# Shaping a nanobody against a DUF6908 domain

The target was a DUF6908 domain-containing protein from the PVC group of bacteria, possibly represented by just one domain. The binder was a 116-residue nanobody. Every structure and binding outcome here was computed, not measured.

Target sequence: MKALNKNTQAILDRLIAIAKAGGGHTKIDNAPGHFMAACVEIIGKVDGHNDLVSVAHYGEQNGDAMRDPDIVFEVSEIHAWPISYRNDYMGINNEAVEYDENGMFHGCRRKMQADITDCANMLLRNIAAQQGI

Starting nanobody: QVQLQESGGGLVQAGGSLRLSCAASGNISSIIVTGWYRQAPGKEREFVAGIWDDVTNYADSVKGRFTISRDNAKNTVYLQMNSLKPEDTAVYYCAAVLKNELTMYWGQGTQVTVSS

Backbone model:
Amino acid sequence: MKALNKNTQAILDRLIAIAKAGGGHTKIDNAPGHFMAACVEIIGKVDGHNDLVSVAHYGEQNGDAMRDPDIVFEVSEIHAWPISYRNDYMGINNEAVEYDENGMFHGCRRKMQADITDCANMLLRNIAAQQGI
Amino acid sequence: QVQLQESGGGLVQAGGSLRLSCAASGNISSIIVTGWYRQAPGKEREFVAGIWDDVTNYADSVKGRFTISRDNAKNTVYLQMNSLKPEDTAVYYCAAVLKNELTMYWGQGTQVTVSS
Repeated sequence: MKALNKNTQAILDRLIAIAKAGGGHTKIDNAPGHFMAACVEIIGKVDGHNDLVSVAHYGEQNGDAMRDPDIVFEVSEIHAWPISYRNDYMGINNEAVEYDENGMFHGCRRKMQADITDCANMLLRNIAAQQGI
Repeated sequence: QVQLQESGGGLVQAGGSLRLSCAASGNISSIIVTGWYRQAPGKEREFVAGIWDDVTNYADSVKGRFTISRDNAKNTVYLQMNSLKPEDTAVYYCAAVLKNELTMYWGQGTQVTVSS
């Protein structure tokens, strides 16, 4: 699996810390009217110990919340890997990393997972710049 | 840095078929997702079909009738539209997402008109 680069890993760690202080969820909206809010949520665990963390921008279409995008990360003590990418405007909801019923690794579309990491590095850098974090 | 050119639109009778093409040029090695979208008059643009590597996704309204495919040698993505209905009438747009960029690139659109 392709991990985040060091600078974007640090951004994700800060976002996770903020979400934990907010009870597992936060909405960061420091430039309303200019940039979308960043939503960060701890949504579960895999491999017994690793958190699943969603980082998303939301838009709206016909009163429905639209993920643009929502990237989920598996976070370990060592590094983080994005595992899925969802964009409701593009009709994409793809899990590059799959887990079994016990939350254990089951398979990986390695090329897709690596491409999601490239998107995630950009998303996290953009969030940091846009939101001042 | 990517240009998308749709083609293959036109007028067709209900029950007929069309194939749309989206030819990409420019920094095409960075494209990770290509999709088709449509906008009928007075409505918002909606997702039709998308392809990422070998994974395809379809809107419920077109499943079983439309097929998205990719020819990497031609840098072209196709939308095969079968069993067309008047409600499929719209301007069809191609769009792409590049790795390392979150900006979607859009084509100019091609009109599909399905007569009853």

Numbering ran sequentially along each chain, without an antibody scheme. The target site combined strand residues (Tyr85, Asn87, Gly91, Ile92, Asn94), loop residues (Tyr89, Met90, Arg109) and a helical surface that included Lys111, Met112, Asp115, Asp118, Cys119 and Met122.

Initially, the nanobody's CDR1 lay against target Ile92 and Asp115, its CDR2 reached Tyr85, Met112 and the nearby basic residues, and its CDR3 met Met90 and Met122. Framework residues also touched Met90. Each round made substitutions in the incumbent, the best design so far.

## Round 1: p.Val33Ile and p.Asp53Ser

With p.Val33Ile and p.Asp53Ser installed, the nanobody was predicted to be a roughly equivalent binder, so the starting design stayed. In CDR1, Ile33 rested on target Ile92 as valine had. In CDR2, serine gave up aspartate's salt bridge to target Lys111 but removed a like charge near target Asp115, while binder Trp52 gained a hydrogen bond to Asp115. These effects may have cancelled.

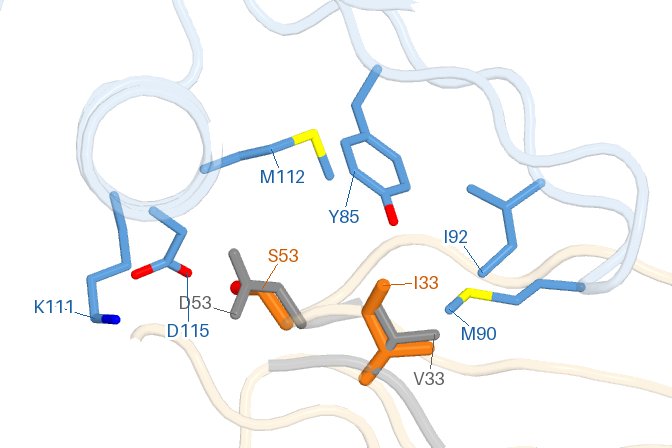
Substitutions p.Val33Ile and p.Asp53Ser (old side chains gray, new ones orange) near target Ile92, Lys111 and Asp115 (blue). These views use one predicted model apiece and draw its polar contacts as dashes; only those that persist from model to model count as bonds in the text.

## Round 2: p.Asp53His and p.Leu102Val

It seemed that p.Asp53His and p.Leu102Val left predicted affinity lower, and neither was kept. The variant could not be placed reliably, so only the old contacts offered clues. Histidine removed the charge that had paired with target Lys111, and valine shortened a CDR3 side chain that had reached target Met122.

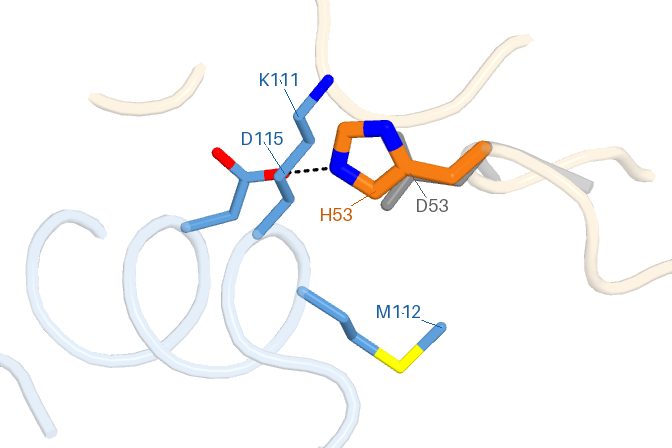
Substitution p.Asp53His beside target Lys111, Met112 and Asp115.

## Round 3: p.Ile32Glu and p.Val97Ala

For the variant with p.Ile32Glu and p.Val97Ala, predicted binding strength shrank greatly, and the incumbent stood. No dependable pose emerged. Ile32 in CDR1 had lain against target Asp115, which would probably repel a glutamate. Val97 in CDR3 had covered target Met90, and alanine offered less nonpolar surface for that job.

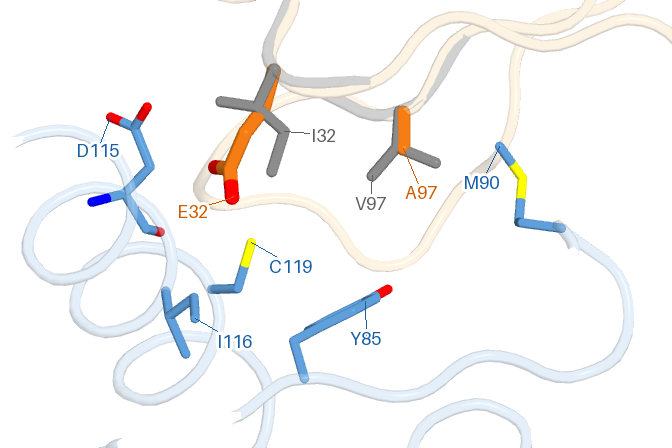
Substitutions p.Ile32Glu and p.Val97Ala, overlaid on the earlier design's pose, with target Met90 and Asp115.

## Round 4: p.Val55Thr and p.Leu102Pro

The variant carrying p.Val55Thr and p.Leu102Pro had lower computed affinity than the incumbent and was dropped, its placement uncertain. Threonine put a hydroxyl where CDR2's Val55 had leaned on target Arg109 and Met112. Proline constrained the CDR3 backbone and, like valine earlier, may have lacked leucine's reach toward target Met122.

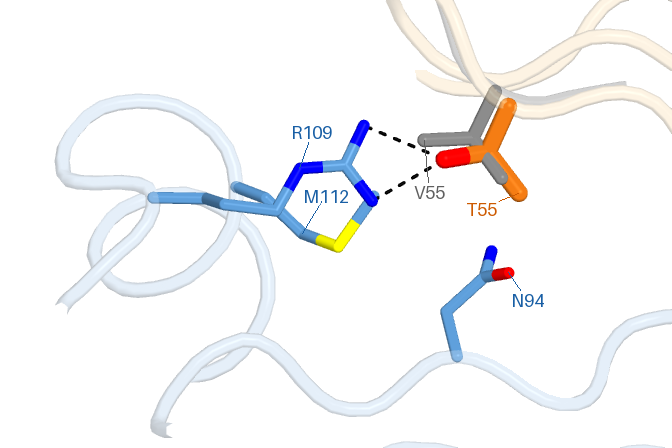
Substitution p.Val55Thr near target Asn94, Arg109 and Met112.

## Round 5: p.Ile32Leu and p.Val33Ile

When it came to p.Ile32Leu and p.Val33Ile, predicted binding got better, and this variant became the incumbent. Leu32 kept the contact with target Asp115 and added Tyr85. Ile33 now touched target Tyr85 and Met90 as well as Ile92, so CDR1 apparently fitted this hydrophobic patch more fully.

Elsewhere, binder Tyr37 left target Met90 and moved its hydrogen bond to the Tyr89 backbone. Binder Asn57 gained one to the target's Gly91 backbone, while binder Phe47 lost touch with Gly91. Ile33 had brought no such gain in round 1, hinting that Leu32 mattered, although neither was tested alone.

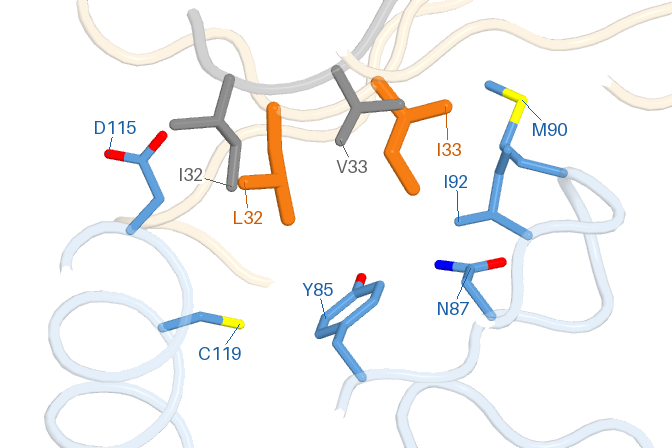
Substitutions p.Ile32Leu and p.Val33Ile with target Tyr85, Met90, Ile92 and Asp115.

## Round 6: p.Asn57Thr and p.Lys99Ser

When introduced together, p.Asn57Thr and p.Lys99Ser severely impaired predicted binding and were discarded. The model gave no trustworthy arrangement. In the incumbent, CDR3's Lys99 formed salt bridges with target Asp115 and Asp118, which a short, neutral serine could not replace. Threonine's branching may also have fitted poorly where Asn57 had met target Gly91.

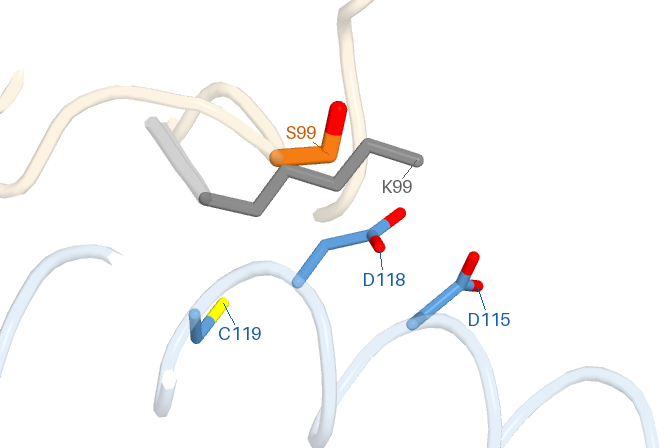
Substitution p.Lys99Ser facing target Asp115, Asp118 and Cys119.

## Round 7: p.Ile33Val and p.Ala95Pro

With p.Ile33Val and p.Ala95Pro installed, the nanobody was predicted to be an inferior binder, and both were rejected. Its pose was unresolved. Valine trimmed the side chain spanning target Tyr85, Met90 and Ile92. Ala95, at the base of CDR3, had only grazed target Met90, so any harm from proline more likely came through the nanobody's own backbone.

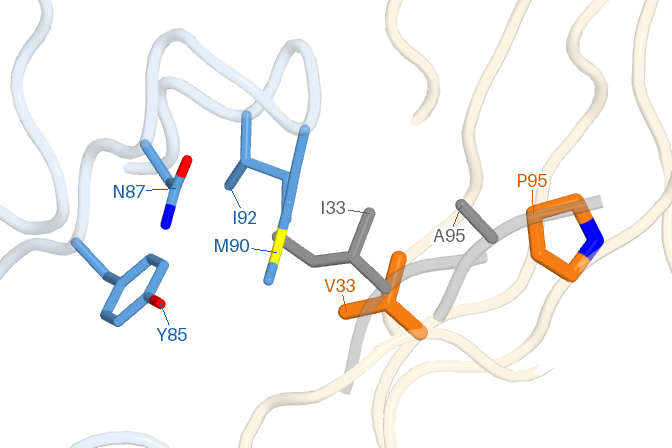
Substitutions p.Ile33Val and p.Ala95Pro near target Tyr85, Met90 and Ile92.

## Round 8: p.Trp52Leu and p.Asn57Ser

It appeared that p.Trp52Leu and p.Asn57Ser left predicted affinity higher, and both joined the incumbent. Leu52 retained tryptophan's contacts with target Tyr85, Ile92 and Met112, giving up Ile116. Ser57 preserved the hydrogen bond to the target's Gly91 backbone. Meanwhile, binder Phe47 regained Gly91 and binder Val55 settled against Met112. The smaller side chains may have let CDR2 sit more snugly, though their separate contributions were unknown.

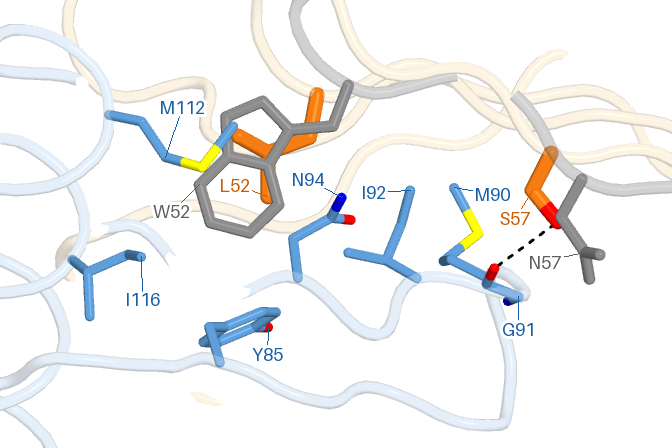
Substitutions p.Trp52Leu and p.Asn57Ser with target Tyr85, Gly91, Ile92 and Met112.

## Round 9: p.Leu32Val and p.Gly35Met

For the variant with p.Leu32Val and p.Gly35Met, computed binding strength fell sharply, leaving the incumbent in place. No reliable complex was obtained. Leu32 had reached target Tyr85, Asp115 and Cys119, a span that valine might not cover. Gly35 had sat at the edge of target Met90, where methionine could have crowded neighbouring side chains.

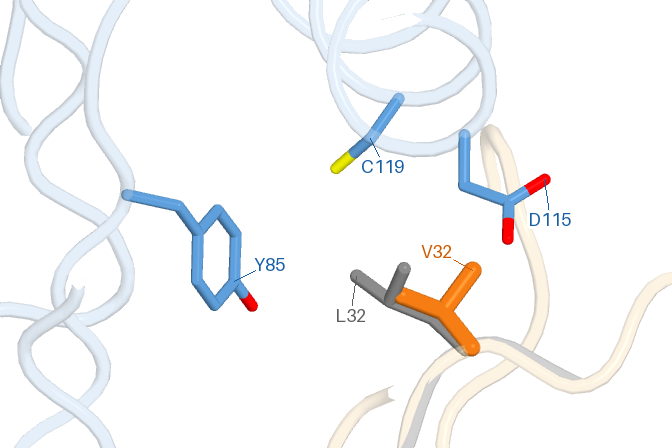
Substitution p.Leu32Val, overlaid on the earlier design's pose, with target Tyr85, Asp115 and Cys119.

## Round 10: p.Leu52Ile and p.Asp54Ser

The variant carrying p.Leu52Ile and p.Asp54Ser had far lower predicted affinity and was set aside without a convincing pose. Isoleucine branches nearer the backbone than leucine, which may have spoiled the fit among target Tyr85, Ile92 and Met112. Binder Asp54 had only brushed target Arg109 and Met112, but its charge might still have attracted the arginine.

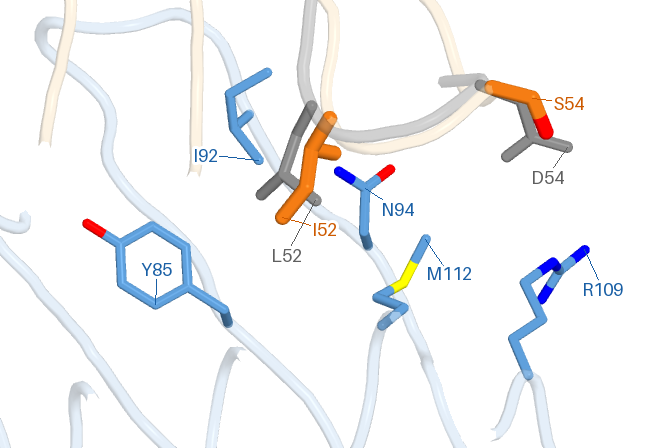
Substitutions p.Leu52Ile and p.Asp54Ser near target Tyr85, Ile92, Arg109 and Met112.

## Round 11: p.Leu52Phe and p.Ser57Phe

As for p.Leu52Phe and p.Ser57Phe, predicted binding got much worse, and neither survived. The docking was uncertain. Phenylalanine at 57 removed the hydroxyl and added a large ring beside the target's Gly91 backbone. Bulk alone was a weaker explanation at 52, where tryptophan had once been accommodated.

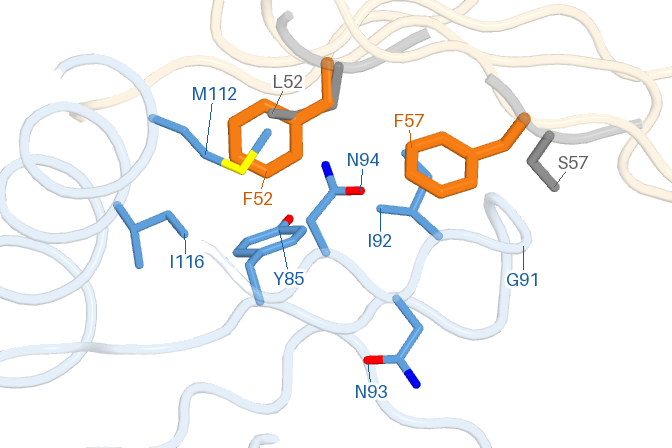
Substitutions p.Leu52Phe and p.Ser57Phe with target Tyr85, Gly91, Ile92 and Met112.

## Round 12: p.Lys99Arg and p.Asn100Gly

Once introduced, p.Lys99Arg and p.Asn100Gly greatly impaired modelled binding, so the incumbent held. The variant found no clear placement. Arginine kept the positive charge, but its broad, flat tip may not have suited lysine's position between target Asp115 and Asp118. Asn100 had scarcely met target Met122, though glycine could have loosened CDR3.

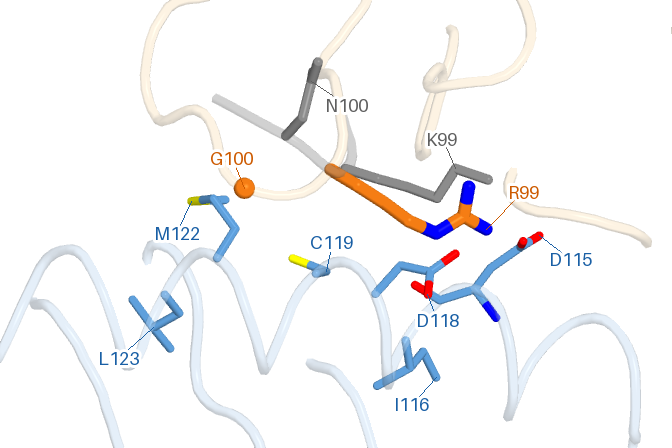
Substitutions p.Lys99Arg and p.Asn100Gly, overlaid on the earlier design's pose, with target Asp115, Asp118 and Met122.

## Round 13: p.Ile33Trp and p.Asp53Trp

With p.Ile33Trp and p.Asp53Trp installed, the nanobody was predicted to be a far inferior binder and was abandoned. Its orientation remained doubtful. Ile33 had nestled among target Tyr85, Asn87, Met90 and Ile92, probably leaving little room for tryptophan. The other tryptophan replaced an acid lying loosely beside target Lys111 and Met112.

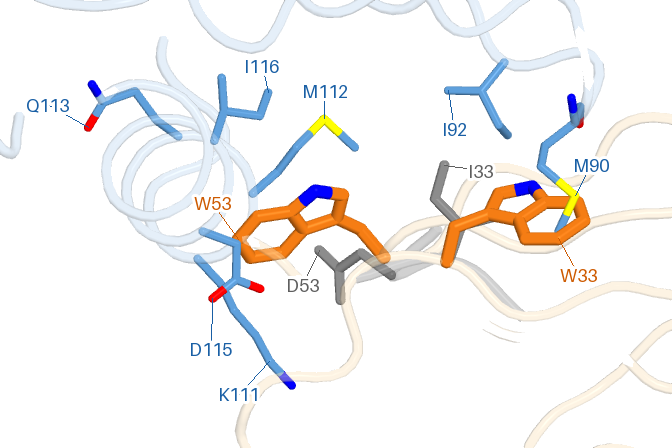
Substitutions p.Ile33Trp and p.Asp53Trp, overlaid on the earlier design's pose, with target Met90, Ile92, Lys111 and Met112.

## Round 14: p.Ile33Val and p.Lys99Arg

It seemed that p.Ile33Val and p.Lys99Arg left predicted affinity much lower, and the incumbent remained. No pose could be trusted. These chemically conservative substitutions altered both the packing around target Ile92 and the group pairing with target Asp115 and Asp118. Each had appeared in an earlier losing pair, suggesting that exact shape mattered, without showing which cost more.

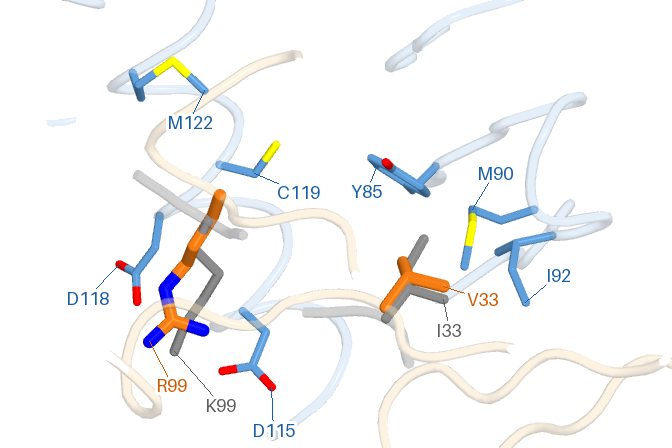
Substitutions p.Ile33Val and p.Lys99Arg with target Tyr85, Ile92, Asp115 and Asp118.

## Round 15: p.Asp53Glu and p.Ser57Gln

For the variant with p.Asp53Glu and p.Ser57Gln, expected binding strength dropped steeply, and it was not retained. The complex was poorly defined. Glutamate preserved the charge at a position only lightly touching target Lys111 and Met112. Glutamine could still form hydrogen bonds, but was perhaps too long for the approach to target Gly91 that serine and asparagine had managed.

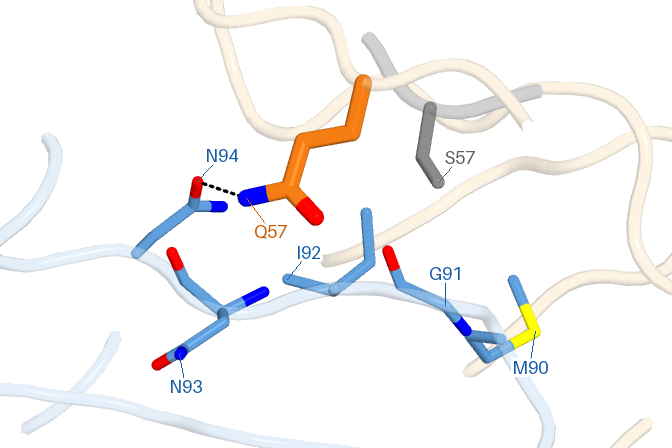
Substitution p.Ser57Gln beside target Gly91, Ile92 and Asn94.

## Round 16: p.Leu98Ile and p.Glu101Ser

The variant carrying p.Leu98Ile and p.Glu101Ser had far lower computed affinity than the incumbent and was rejected, with no secure pose. Both original CDR3 residues had merely skimmed target Met122, so the contacts did not explain the loss. A change in loop shape was one possibility.

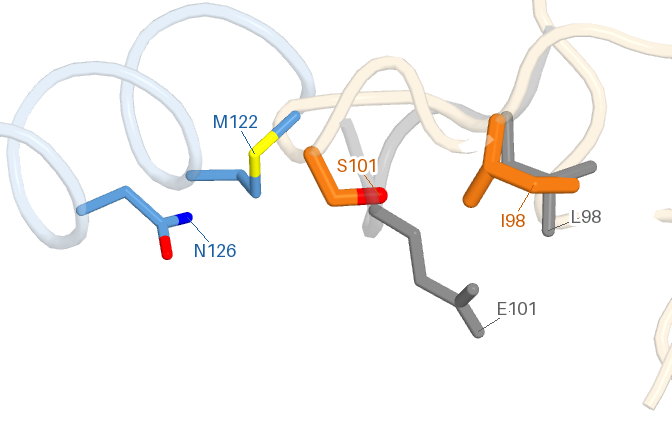
Substitutions p.Leu98Ile and p.Glu101Ser, overlaid on the earlier design's pose, with target Met122 and Asn126.

## Round 17: p.Ile28Thr and p.Asn100Ser

When it came to p.Ile28Thr and p.Asn100Ser, predicted binding improved, making this the new incumbent. Position 28 in CDR1 made no lasting target contact before or after, and Ser100 grazed target Met122 just as asparagine had. The contacts therefore left the gain unexplained, although small polar residues may have suited the loops themselves.

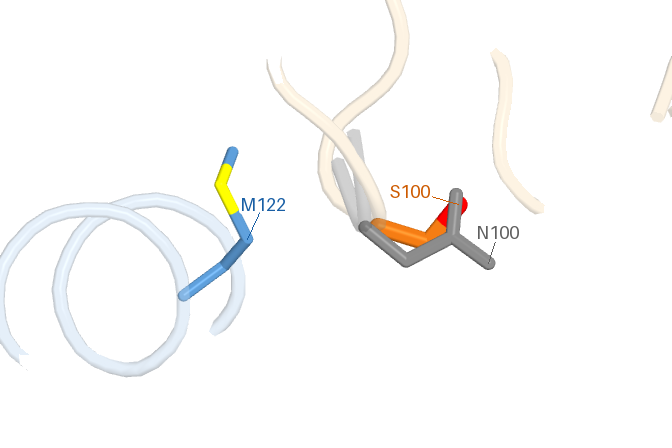
Substitution p.Asn100Ser near target Met122.

## Round 18: p.Val97Ile and p.Glu101Asp

When introduced, p.Val97Ile and p.Glu101Asp had little effect on predicted binding, and the incumbent was kept. Ile97 covered target Met90 as valine had, while Asp101 stayed marginal, near target Met122 and Asn126. Binder Leu102 traded target Asn126 for Cys119 and Leu123, apparently without net benefit.

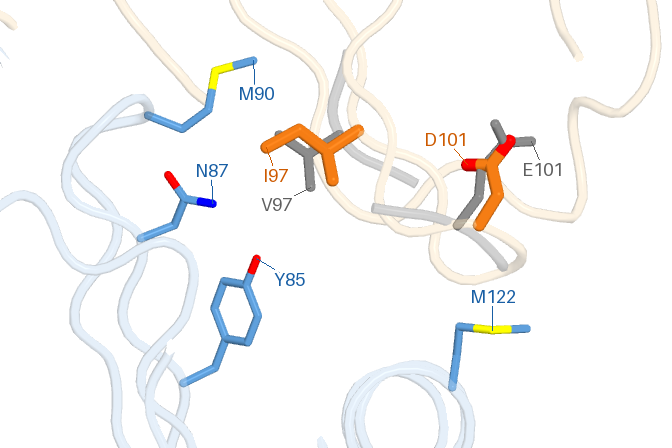
Substitutions p.Val97Ile and p.Glu101Asp with target Met90 and Met122.

## The resulting design

The best design overall came from round 17 and carried p.Ile28Thr, p.Ile32Leu, p.Val33Ile, p.Trp52Leu, p.Asn57Ser and p.Asn100Ser. It was predicted to bind far better than the starting nanobody, with a confidently modelled interface.

Final sequence: QVQLQESGGGLVQAGGSLRLSCAASGNTSSILITGWYRQAPGKEREFVAGILDDVTSYADSVKGRFTISRDNAKNTVYLQMNSLKPEDTAVYYCAAVLKSELTMYWGQGTQVTVSS

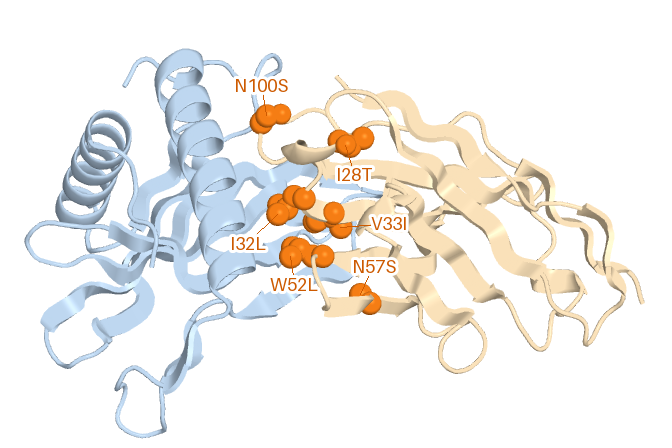
The whole final complex, with the target pale blue, the binder pale orange and side chains that differ from the start as orange spheres.

## What the target wanted

Because substitutions came in pairs, preferences at single positions remained inferences. The predictions favored medium-sized aliphatic side chains around target Tyr85, Ile92 and their neighbours, supplied by binder Leu32, Ile33 and Leu52. Binder Phe47, Val97 and Met104 covered target Met90, and Leu102 lay against Met122 and Asn126.

The favored polar anchors were binder Lys99, bridging target Asp115 and Asp118, and hydrogen bonds from binder Ser57 and Tyr37 to the target backbone at Gly91 and Tyr89, respectively.

The predictions disfavored variants with an acid at binder position 32, tryptophan at 33, branched or long side chains at 57, shorter ones at 32, 33, 97 or 102, or proline at 95. Even swaps such as Lys99 to arginine or Leu52 to isoleucine appeared only in losing pairs, so the computed preference seemed to be for a particular shape as well as the matching charge or hydrophobicity.